# Mutating an antibody Fv against a Methylobacterium helix-turn-helix regulator

The target was a helix-turn-helix transcriptional regulator from an unclassified Methylobacterium, possibly one domain of the protein.

Target sequence: MITPAQCRAARALLDWSREQLATAARIGLRTLVDFERGARDPHHATLEAIERALGEAGVTTDLSKGNGLGVRLIGVDPALQEHVE

Starting Fv, numbered sequentially along each chain: VH: EVQLQESGPSLVKPSQTLSLTCSVTGDSVSEHSWSWIRKFPGNKLEYMGYIDDEGSTNYHPSLKSRISITRDTSKNQYYLQLNSVTTEDTATYYCARLVSGYWGQGTSVTVSS VL: DIVLTQSPATLSVTPGDSVSLSCRASQSIGRILHWYQQKSHESPRLLIKYVTDLESGIPSRFSGSGSGTDFTLSINSVETEDFGMYFCQQDRGKPWTFGGGTKLEIK

This is the structural model for those sequences.
């Protein structure tokens, strides 16, 4: 499931405010703020809503090629990208 | 319930600074993200920028050198400043809560000598 | 910039007709597309978020469809209060942009 750090990184890839993500996920802004700050462990359904909204916007936390906790824009082939250390 | 109202001058001279206030009732400015949008003559709409729930700003690239969006959470208001205006800044200006149906009624601003 | 092209520019109809308004994006925006209505001397009214999500208080005769680059706003059985301007808007990529609008007018 998505972590707070992955969520912040995903918003950065989209250049989205917390308001945009909360609205897309149909969750309260306070709920998202508390999750990103690590202040509360949200329900599984809240995490799924966040992941769905990010996926619909073109960002995935599903890094099936490895066990990393990163995020990736959908449609960019990572095999052709230069790796940054 | 949630209401936004723009206020400020309707006429500004070229090279001056346009300053607008958005007064918010029924909601807290500190709890959401708030934007400025303008509509030019000819029905063209432009997102100018926003201020987020933590006070960080994001601006349209073409305005970045002359725009400032700020807030005063104690007055429950947020503000637009647009420096060095020209006649091309003549528009109706709206304040709005980000990604929502909560918009002000709009205020018409003419930039003219 | 992501350009949103709306067509037709003007659509003349009789109340009771059903209509479709087109919005095309210059690059894929997924489902990050919203629809607004604006009547004369009023602020824009949000109708639909994220292609299909009808805002509270908006009549069910309004609906949206599409993804990627091609989007449609549909009005089933136009009513007299529906005449005015319609804009699509994206916030997938900055700068955020609006379409040029479609004017829905009485025939």
């Amino acid at each position: 499931m998505i972590t707070p750090a992955q969520c912040r990184a995903a918003r950065a890839l989209l250049d989205w405010s917390r308001e945009q993500l909360a609205t897309a996920a149909r969750i309260g802004l306070r709920t998202l703020v508390d999750f990103e700050r690590g202040a509360r462990d949200p329900h599984h359904a809240t995490l799924e809503a966040i992941e769905r909204a990010l996926g619909e916007a073109g960002v995935t936390t599903d890094l099936s090629k490895g066990n990393g906790l990163g995020v990736r824009l959908i449609g960019v082939d990572p095999a052709l990208q230069e790796h940054v250390e | 319930e949630v209401q936004l109202q723009e206020s400020g001058p309707s006429l500004v001279k070229p090279s001056q600074t346009l300053s607008l206030t958005c007064s918010v009732t029924g909601d807290s400015v500190s709890e959401h993200s708030w934007s400025w949008i303008r509509k030019f003559p000819g029905n063209k709409l432009e997102y100018m920028g926003y201020i987020d729930d933590e006070g960080s700003t994001n601006y349209h690239p073409s305005l970045k050198s002359r725009i400032s969006i700020t807030r005063d959470t104690s007055k429950n208001q947020y503000y637009l400043q647009l420096n060095s205006v020209t006649t091309e800044d003549t528009a109706t200006y709206y304040c709005a809560r980000l990604v929502s149906g909560y918009w002000g009624q709009g205020t018409s601003v003419t930039v003219s000598s | 910039d992501i350009v949103l092209t709306q067509s037709p520019a003007t659509l003349s109809v009789t109340p009771g007709d059903s209509v479709s308004l087109s919005c095309r994006a210059s690059q894929s925006i997924g489902r990050i597309l919203h629809w607004y209505q604006q009547k004369s001397h009023e602020s824009p009214r949000l109708l639909i978020k994220y292609v299909t999500d009808l805002e509270s208080g908006i009549p069910s005769r309004f609906s949206g469809s599409g993804s990627g680059t091609d989007f449609t706003l549909s009005i089933n059985s136009v009513e007299t209060e529906d005449f005015g301007m319609y804009f699509c808007q994206q916030d997938r990529g900055k700068p955020w942009t609006f379409g040029g609008g479609t004017k829905l007018e009485i025939k």

All structures and binding effects here are computed estimates that only experiments could confirm.

## Light-chain D53E/D91T

Light-chain Asp53 formed a salt bridge with target Arg26, while light-chain Asp91 hydrogen-bonded to target Trp16 and Gln20. In the predictions, D53E/D91T was a setback. The mutant could not be placed reliably, so either the longer acid or the branched threonine may have been responsible.

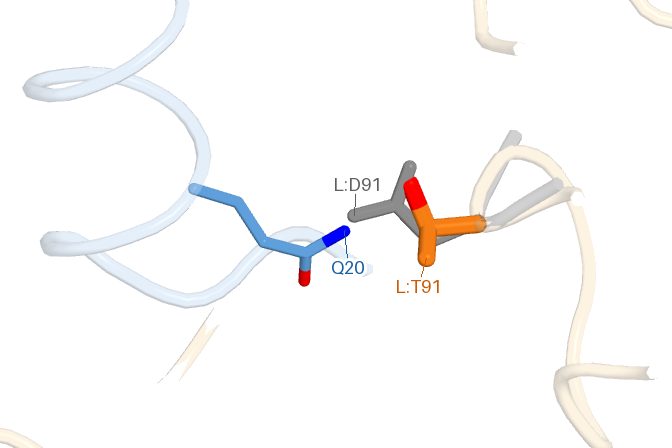
Light-chain D91T beside target Gln20, with the old side chain gray, the new one orange and target residues blue. Dashes in these pictures mark polar contacts in a single prediction; a bond that most other predictions lack is treated as absent in the text.

## Heavy-chain S33N/E54W

Heavy-chain Ser33 lay against target Glu19 and made a backbone hydrogen bond to it; heavy-chain Glu54 paired with target Arg18 and Arg37. Versus the starting design, S33N/E54W was predicted to bind far worse. No dependable pose emerged, but tryptophan could not have kept those salt bridges, and asparagine may have crowded a close approach.

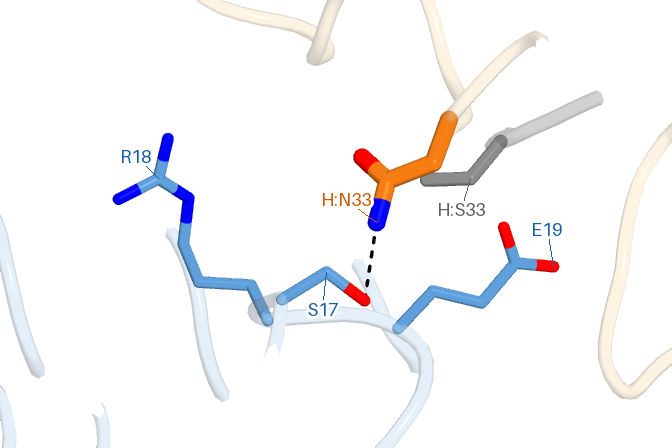
Heavy-chain S33N with target Ser17, Arg18 and Glu19.

## Heavy-chain E31D/H32D

Heavy-chain Glu31 made a salt bridge to target Arg30, and heavy-chain His32 hydrogen-bonded to target Glu19. Swapped into the starting design, E31D/H32D severely impaired predicted binding. The binding mode became uncertain. I suspect repulsion between the new Asp32 and target Glu19, though the shortened acid at position 31 may also have mattered.

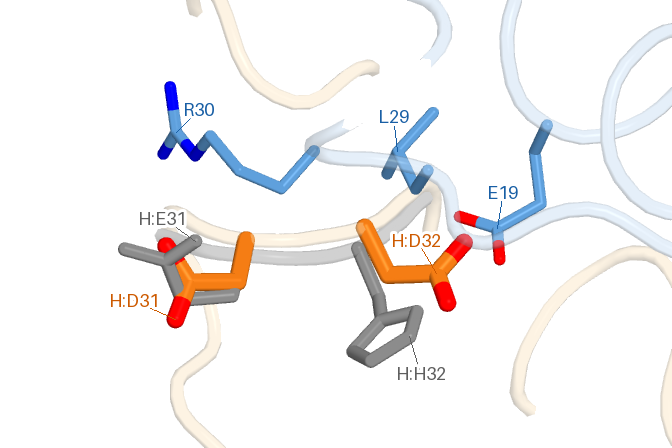
Heavy-chain E31D/H32D overlaid on the earlier pose, with target Glu19, Leu29 and Arg30.

## Heavy-chain H32Q/S33F

Heavy-chain His32 and Ser33 both touched and hydrogen-bonded to target Glu19. H32Q/S33F was likely a major setback, according to the model. It yielded no trustworthy complex. Glutamine can still donate hydrogen bonds, so the bulky phenylalanine seemed the likelier culprit, although neither was tested alone.

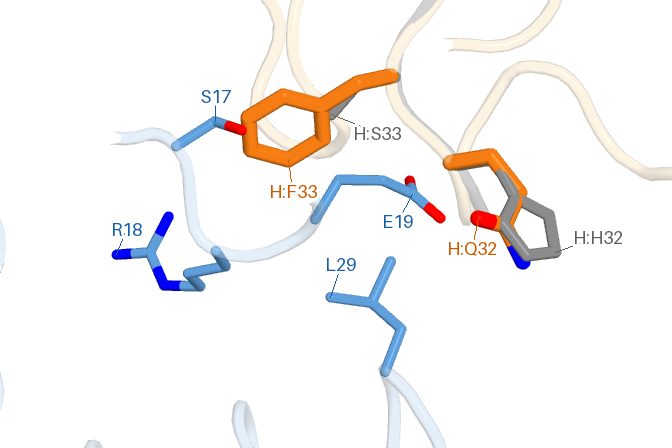
Heavy-chain H32Q/S33F overlaid on the earlier pose, with target Ser17, Arg18, Glu19 and Leu29.

## Heavy-chain H32D/V99D

Heavy-chain His32 engaged target Glu19, and heavy-chain Val99 rested against target Gln20 and Thr23. Compared with the starting design, H32D/V99D was expected to bind much worse. Its placement was unreliable. Two extra carboxylates near target Glu19, one replacing a nonpolar contact, were plausibly a poor match.

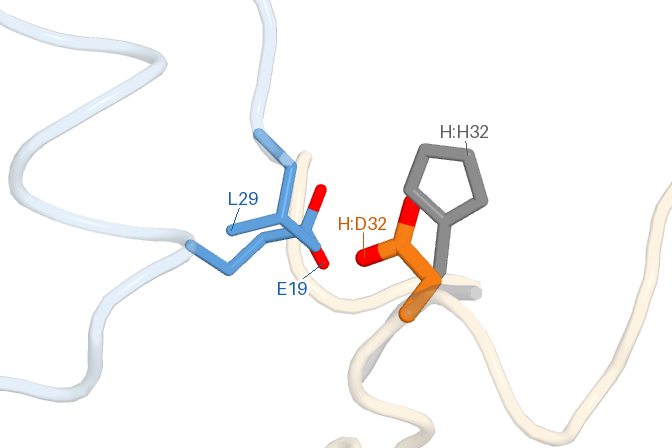
Heavy-chain H32D overlaid on the earlier pose, with target Glu19 and Leu29.

## Heavy-chain D52W

Heavy-chain Asp52 only grazed target Arg18. Introducing D52W sharply weakened predicted binding, and the model could not settle on a pose. The slight original contact did not explain so large a loss; perhaps the indole had no room, or the acid helped shape its loop.

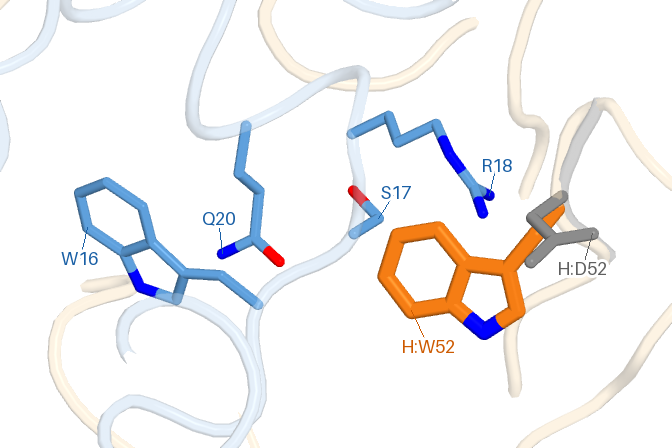
Heavy-chain D52W overlaid on the earlier pose, with target Trp16, Ser17, Arg18 and Gln20.

## Heavy-chain H32K/Y50Q

Heavy-chain His32 hydrogen-bonded to target Glu19, while heavy-chain Tyr50 leaned on target Ser17. H32K/Y50Q was predicted to be an improvement and became the best design so far.

Lys32 lay along target Glu19 and Leu29, and Gln50 hydrogen-bonded to target Gln20. Heavy-chain Ser33 gained a hydrogen bond to target Ser17, and heavy-chain Glu54 a salt bridge to target Arg11, while a few packing contacts disappeared. A positive charge near the target's glutamate and a slimmer polar residue at position 50 could both have helped.

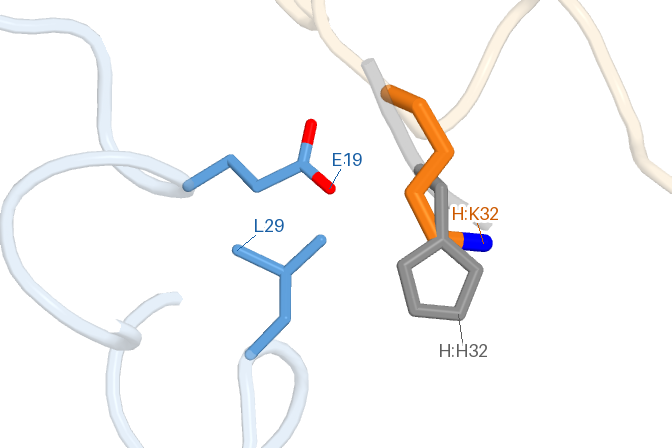
Heavy-chain H32K with target Glu19 and Leu29.

## Heavy-chain L98Y

Heavy-chain Leu98 now had no persistent contact with the target. Versus the best design so far, L98Y was predicted to bind worse. The tyrosine reached target Glu19 and Gln20, but the pose shifted. Despite some new contacts, the hydrogen bonds from heavy-chain Ser33 to target Ser17 and from heavy-chain Gln50 to target Gln20 were lost, which probably outweighed the gains.

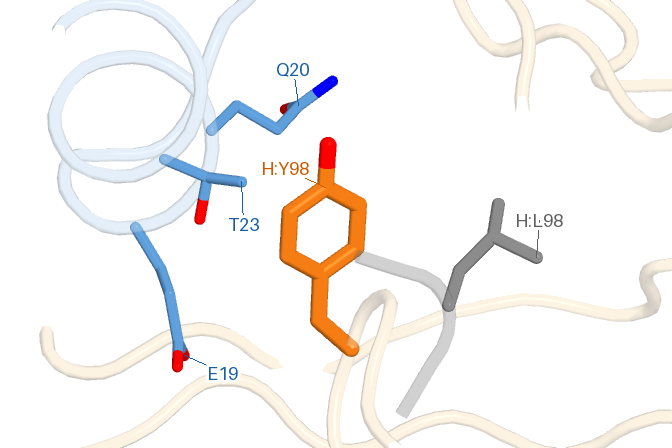
Heavy-chain L98Y with target Glu19, Gln20 and Thr23.

## Heavy-chain E54N

Heavy-chain Glu54 formed salt bridges with target Arg11 and Arg18. Placed in the best design so far, E54N impaired modelled binding. Asparagine kept only a hydrogen bond to target Arg18, suggesting that this basic patch needed the glutamate's charge, its reach, or both.

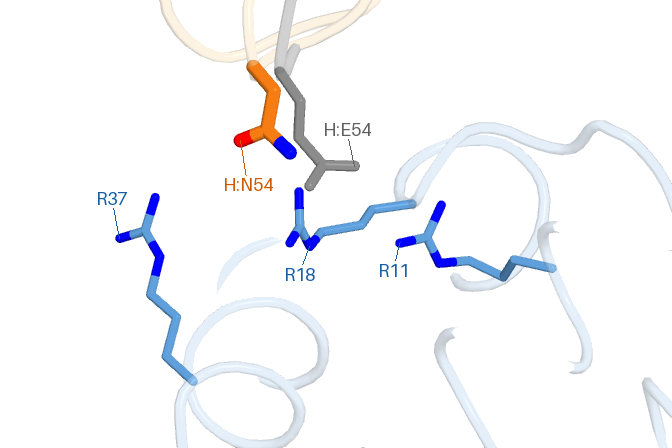
Heavy-chain E54N with target Arg11, Arg18 and Arg37.

## Light-chain S28A/Y50W

Light-chain Ser28 made no lasting contact, whereas light-chain Tyr50 covered target Thr23 and Ala24. S28A/Y50W was a predicted setback. Ala28 brushed target Gly75 and Val76, and Trp50 met target Trp16 and Ala24 but left Thr23. The larger ring may have fitted the helix less well, though the serine's removal could have contributed.

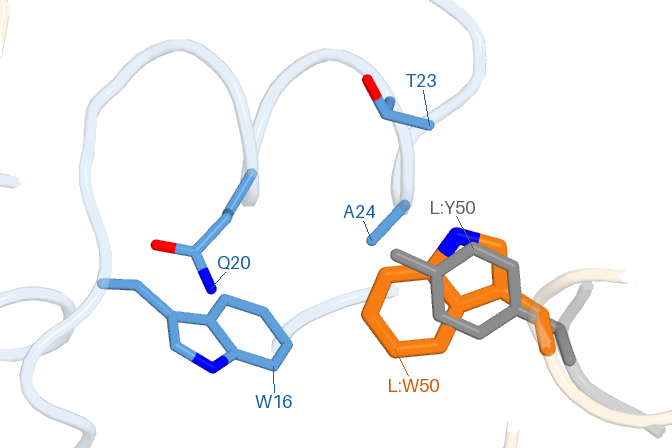
Light-chain Y50W with target Trp16, Gln20, Thr23 and Ala24.

## Light-chain R92V

Light-chain Arg92 hydrogen-bonded to the backbone of target Ala57 and touched both that residue and Val76. Against the best design so far, R92V was computed to bind better, and it was carried forward.

Valine retained only the Ala57 packing, but neighbouring contacts grew. Light-chain Trp96 met target Trp16, heavy-chain Asp52 met target Ser17, and heavy-chain Ser33 added a hydrogen bond to target Glu19. A compact nonpolar side chain probably suited this patch and let the Fv settle closer.

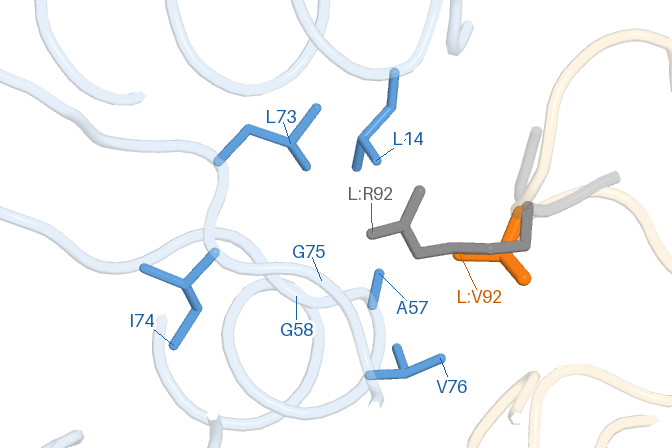
Light-chain R92V with target residues including Leu14, Ala57, Gly58 and Val76.

## Heavy-chain R97W

Heavy-chain Arg97 formed a salt bridge with target Glu19. Swapping in R97W left predicted binding about the same, and the arginine was kept. Tryptophan both hydrogen-bonded to and lay against the glutamate, which apparently compensated for the lost ion pair.

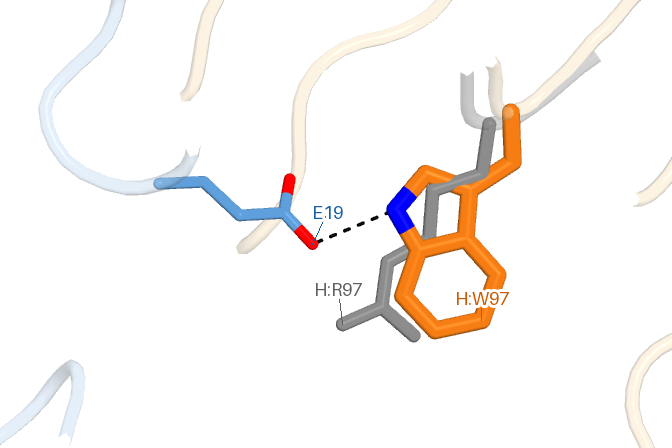
Heavy-chain R97W with target Glu19.

## Heavy-chain L98Y with light-chain G30W

Heavy-chain Leu98 lacked a stable target contact, and light-chain Gly30 only skimmed target Val76. L98Y/G30W was likely an improvement, by the model's estimate, and became the best design so far.

Trp30 spread across target Glu56, Ala57, Gly58, Ile74, Val76, Asp77 and Pro78, while Tyr98 scarcely reached target Gln20. Light-chain Arg31 gained a backbone-to-backbone hydrogen bond with target Glu56, and heavy-chain Ser100 gained a hydrogen bond to target Glu19 as heavy-chain Ser33 lost one. Since L98Y alone had hurt an earlier design, the broad indole contact was the likelier source of the gain, but G30W was never tested separately.

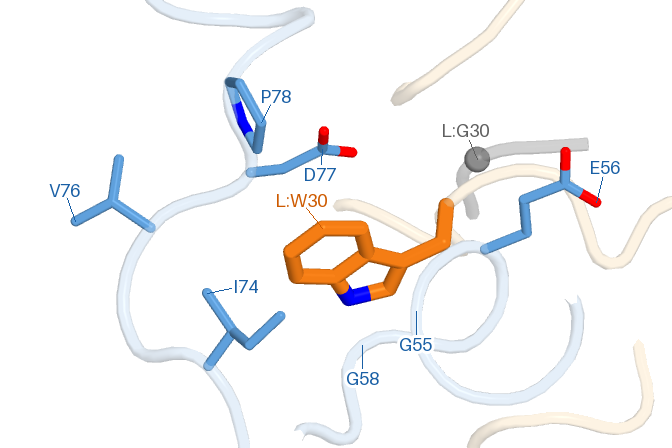
Light-chain G30W with target residues including Glu56, Ile74, Val76, Asp77 and Pro78.

## Heavy-chain S33G with light-chain W96I

Heavy-chain Ser33 hydrogen-bonded to target Ser17 and Glu19, and light-chain Trp96 sat against target Asp15, Trp16 and Gln20. Versus the best design so far, S33G/W96I was predicted to bind far worse. No credible pose remained. Removing a hydroxyl and a broad ring together may have hollowed out the centre of the interface.

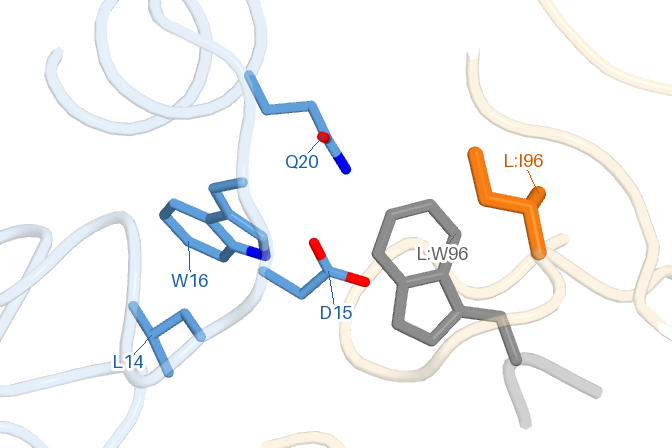
Light-chain W96I with target Leu14, Asp15, Trp16 and Gln20.

## Heavy-chain V99M with light-chain D53E

Heavy-chain Val99 fitted against target Glu19, Gln20 and Thr23, and light-chain Asp53 paired with target Arg26. Added to the best design so far, V99M/D53E greatly impaired computed binding. The arrangement of the complex was uncertain. Both mutations lengthened a side chain already in contact, so crowding was possible at either site.

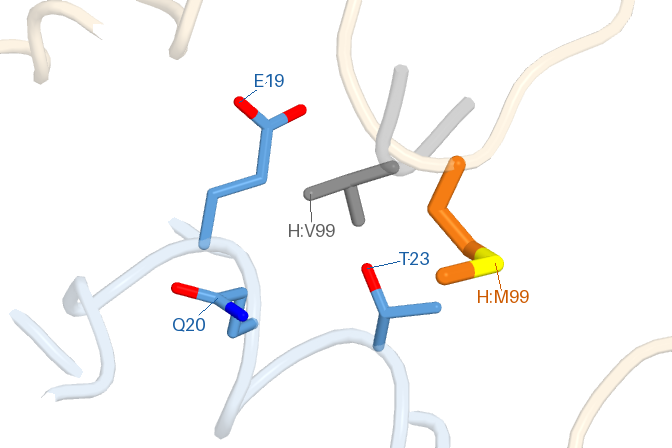
Heavy-chain V99M with target Glu19, Gln20 and Thr23.

## Heavy-chain D53H/N58H

Heavy-chain Asp53 formed a salt bridge with target Arg18, and heavy-chain Asn58 hydrogen-bonded to the backbone of target Asp15. D53H/N58H was predicted to be a large setback.

His58 kept that bond and added another to target Asp15, while His53 touched target Arg18 and Leu29 without an ion pair. Heavy-chain Glu54 also lost its bridge to target Arg11, and heavy-chain Lys32 left target Leu29. Weaker charge pairing with the arginines seemed the likeliest explanation.

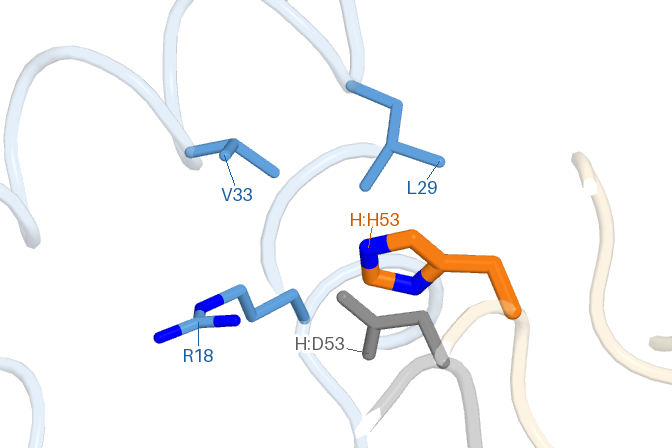
Heavy-chain D53H with target Arg18, Leu29 and Val33.

## The resulting design

The best design overall carried heavy-chain H32K/Y50Q/L98Y and light-chain G30W/R92V. It was predicted to bind far better than the starting Fv, with a confidently modelled interface.

Its sequence: VH: EVQLQESGPSLVKPSQTLSLTCSVTGDSVSEKSWSWIRKFPGNKLEYMGQIDDEGSTNYHPSLKSRISITRDTSKNQYYLQLNSVTTEDTATYYCARYVSGYWGQGTSVTVSS VL: DIVLTQSPATLSVTPGDSVSLSCRASQSIWRILHWYQQKSHESPRLLIKYVTDLESGIPSRFSGSGSGTDFTLSINSVETEDFGMYFCQQDVGKPWTFGGGTKLEIK

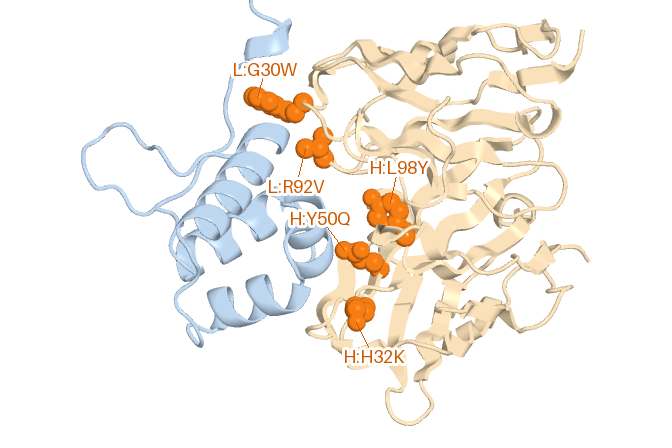
The whole complex, with the target pale blue, the Fv pale orange and side chains that differ from the start as orange spheres.

## What this target wants from a binder

The predictions favored acids facing the target's arginines: heavy-chain Asp53 and Glu54 at Arg18 and Arg11, and light-chain Asp53 at Arg26. The target's acids suited bases and hydrogen-bond donors. Its Glu19 was surrounded by heavy-chain Lys32, Ser33, Ser100 and Arg97, where tryptophan served about equally well, and its Asp15 met heavy-chain Asn58 and light-chain Lys94.

Around target Trp16, Gln20 and Thr23, the favored designs combined polar heavy-chain Gln50 and light-chain Asp91 with compact heavy-chain Val99 and aromatic light-chain Tyr50 and Trp96. At the patch formed by target residues 56–58 and 74–78, they paired a small nonpolar light-chain Val92 with a large aromatic light-chain Trp30.

The predictions argued against neutralizing heavy-chain Glu54 or putting tryptophan at heavy-chain 52. More tentatively, because those mutations came in pairs, they disfavored adding acids near target Glu19, replacing heavy-chain Ser33 or Asp53, shrinking light-chain Trp96, and lengthening heavy-chain Val99 or light-chain Asp53.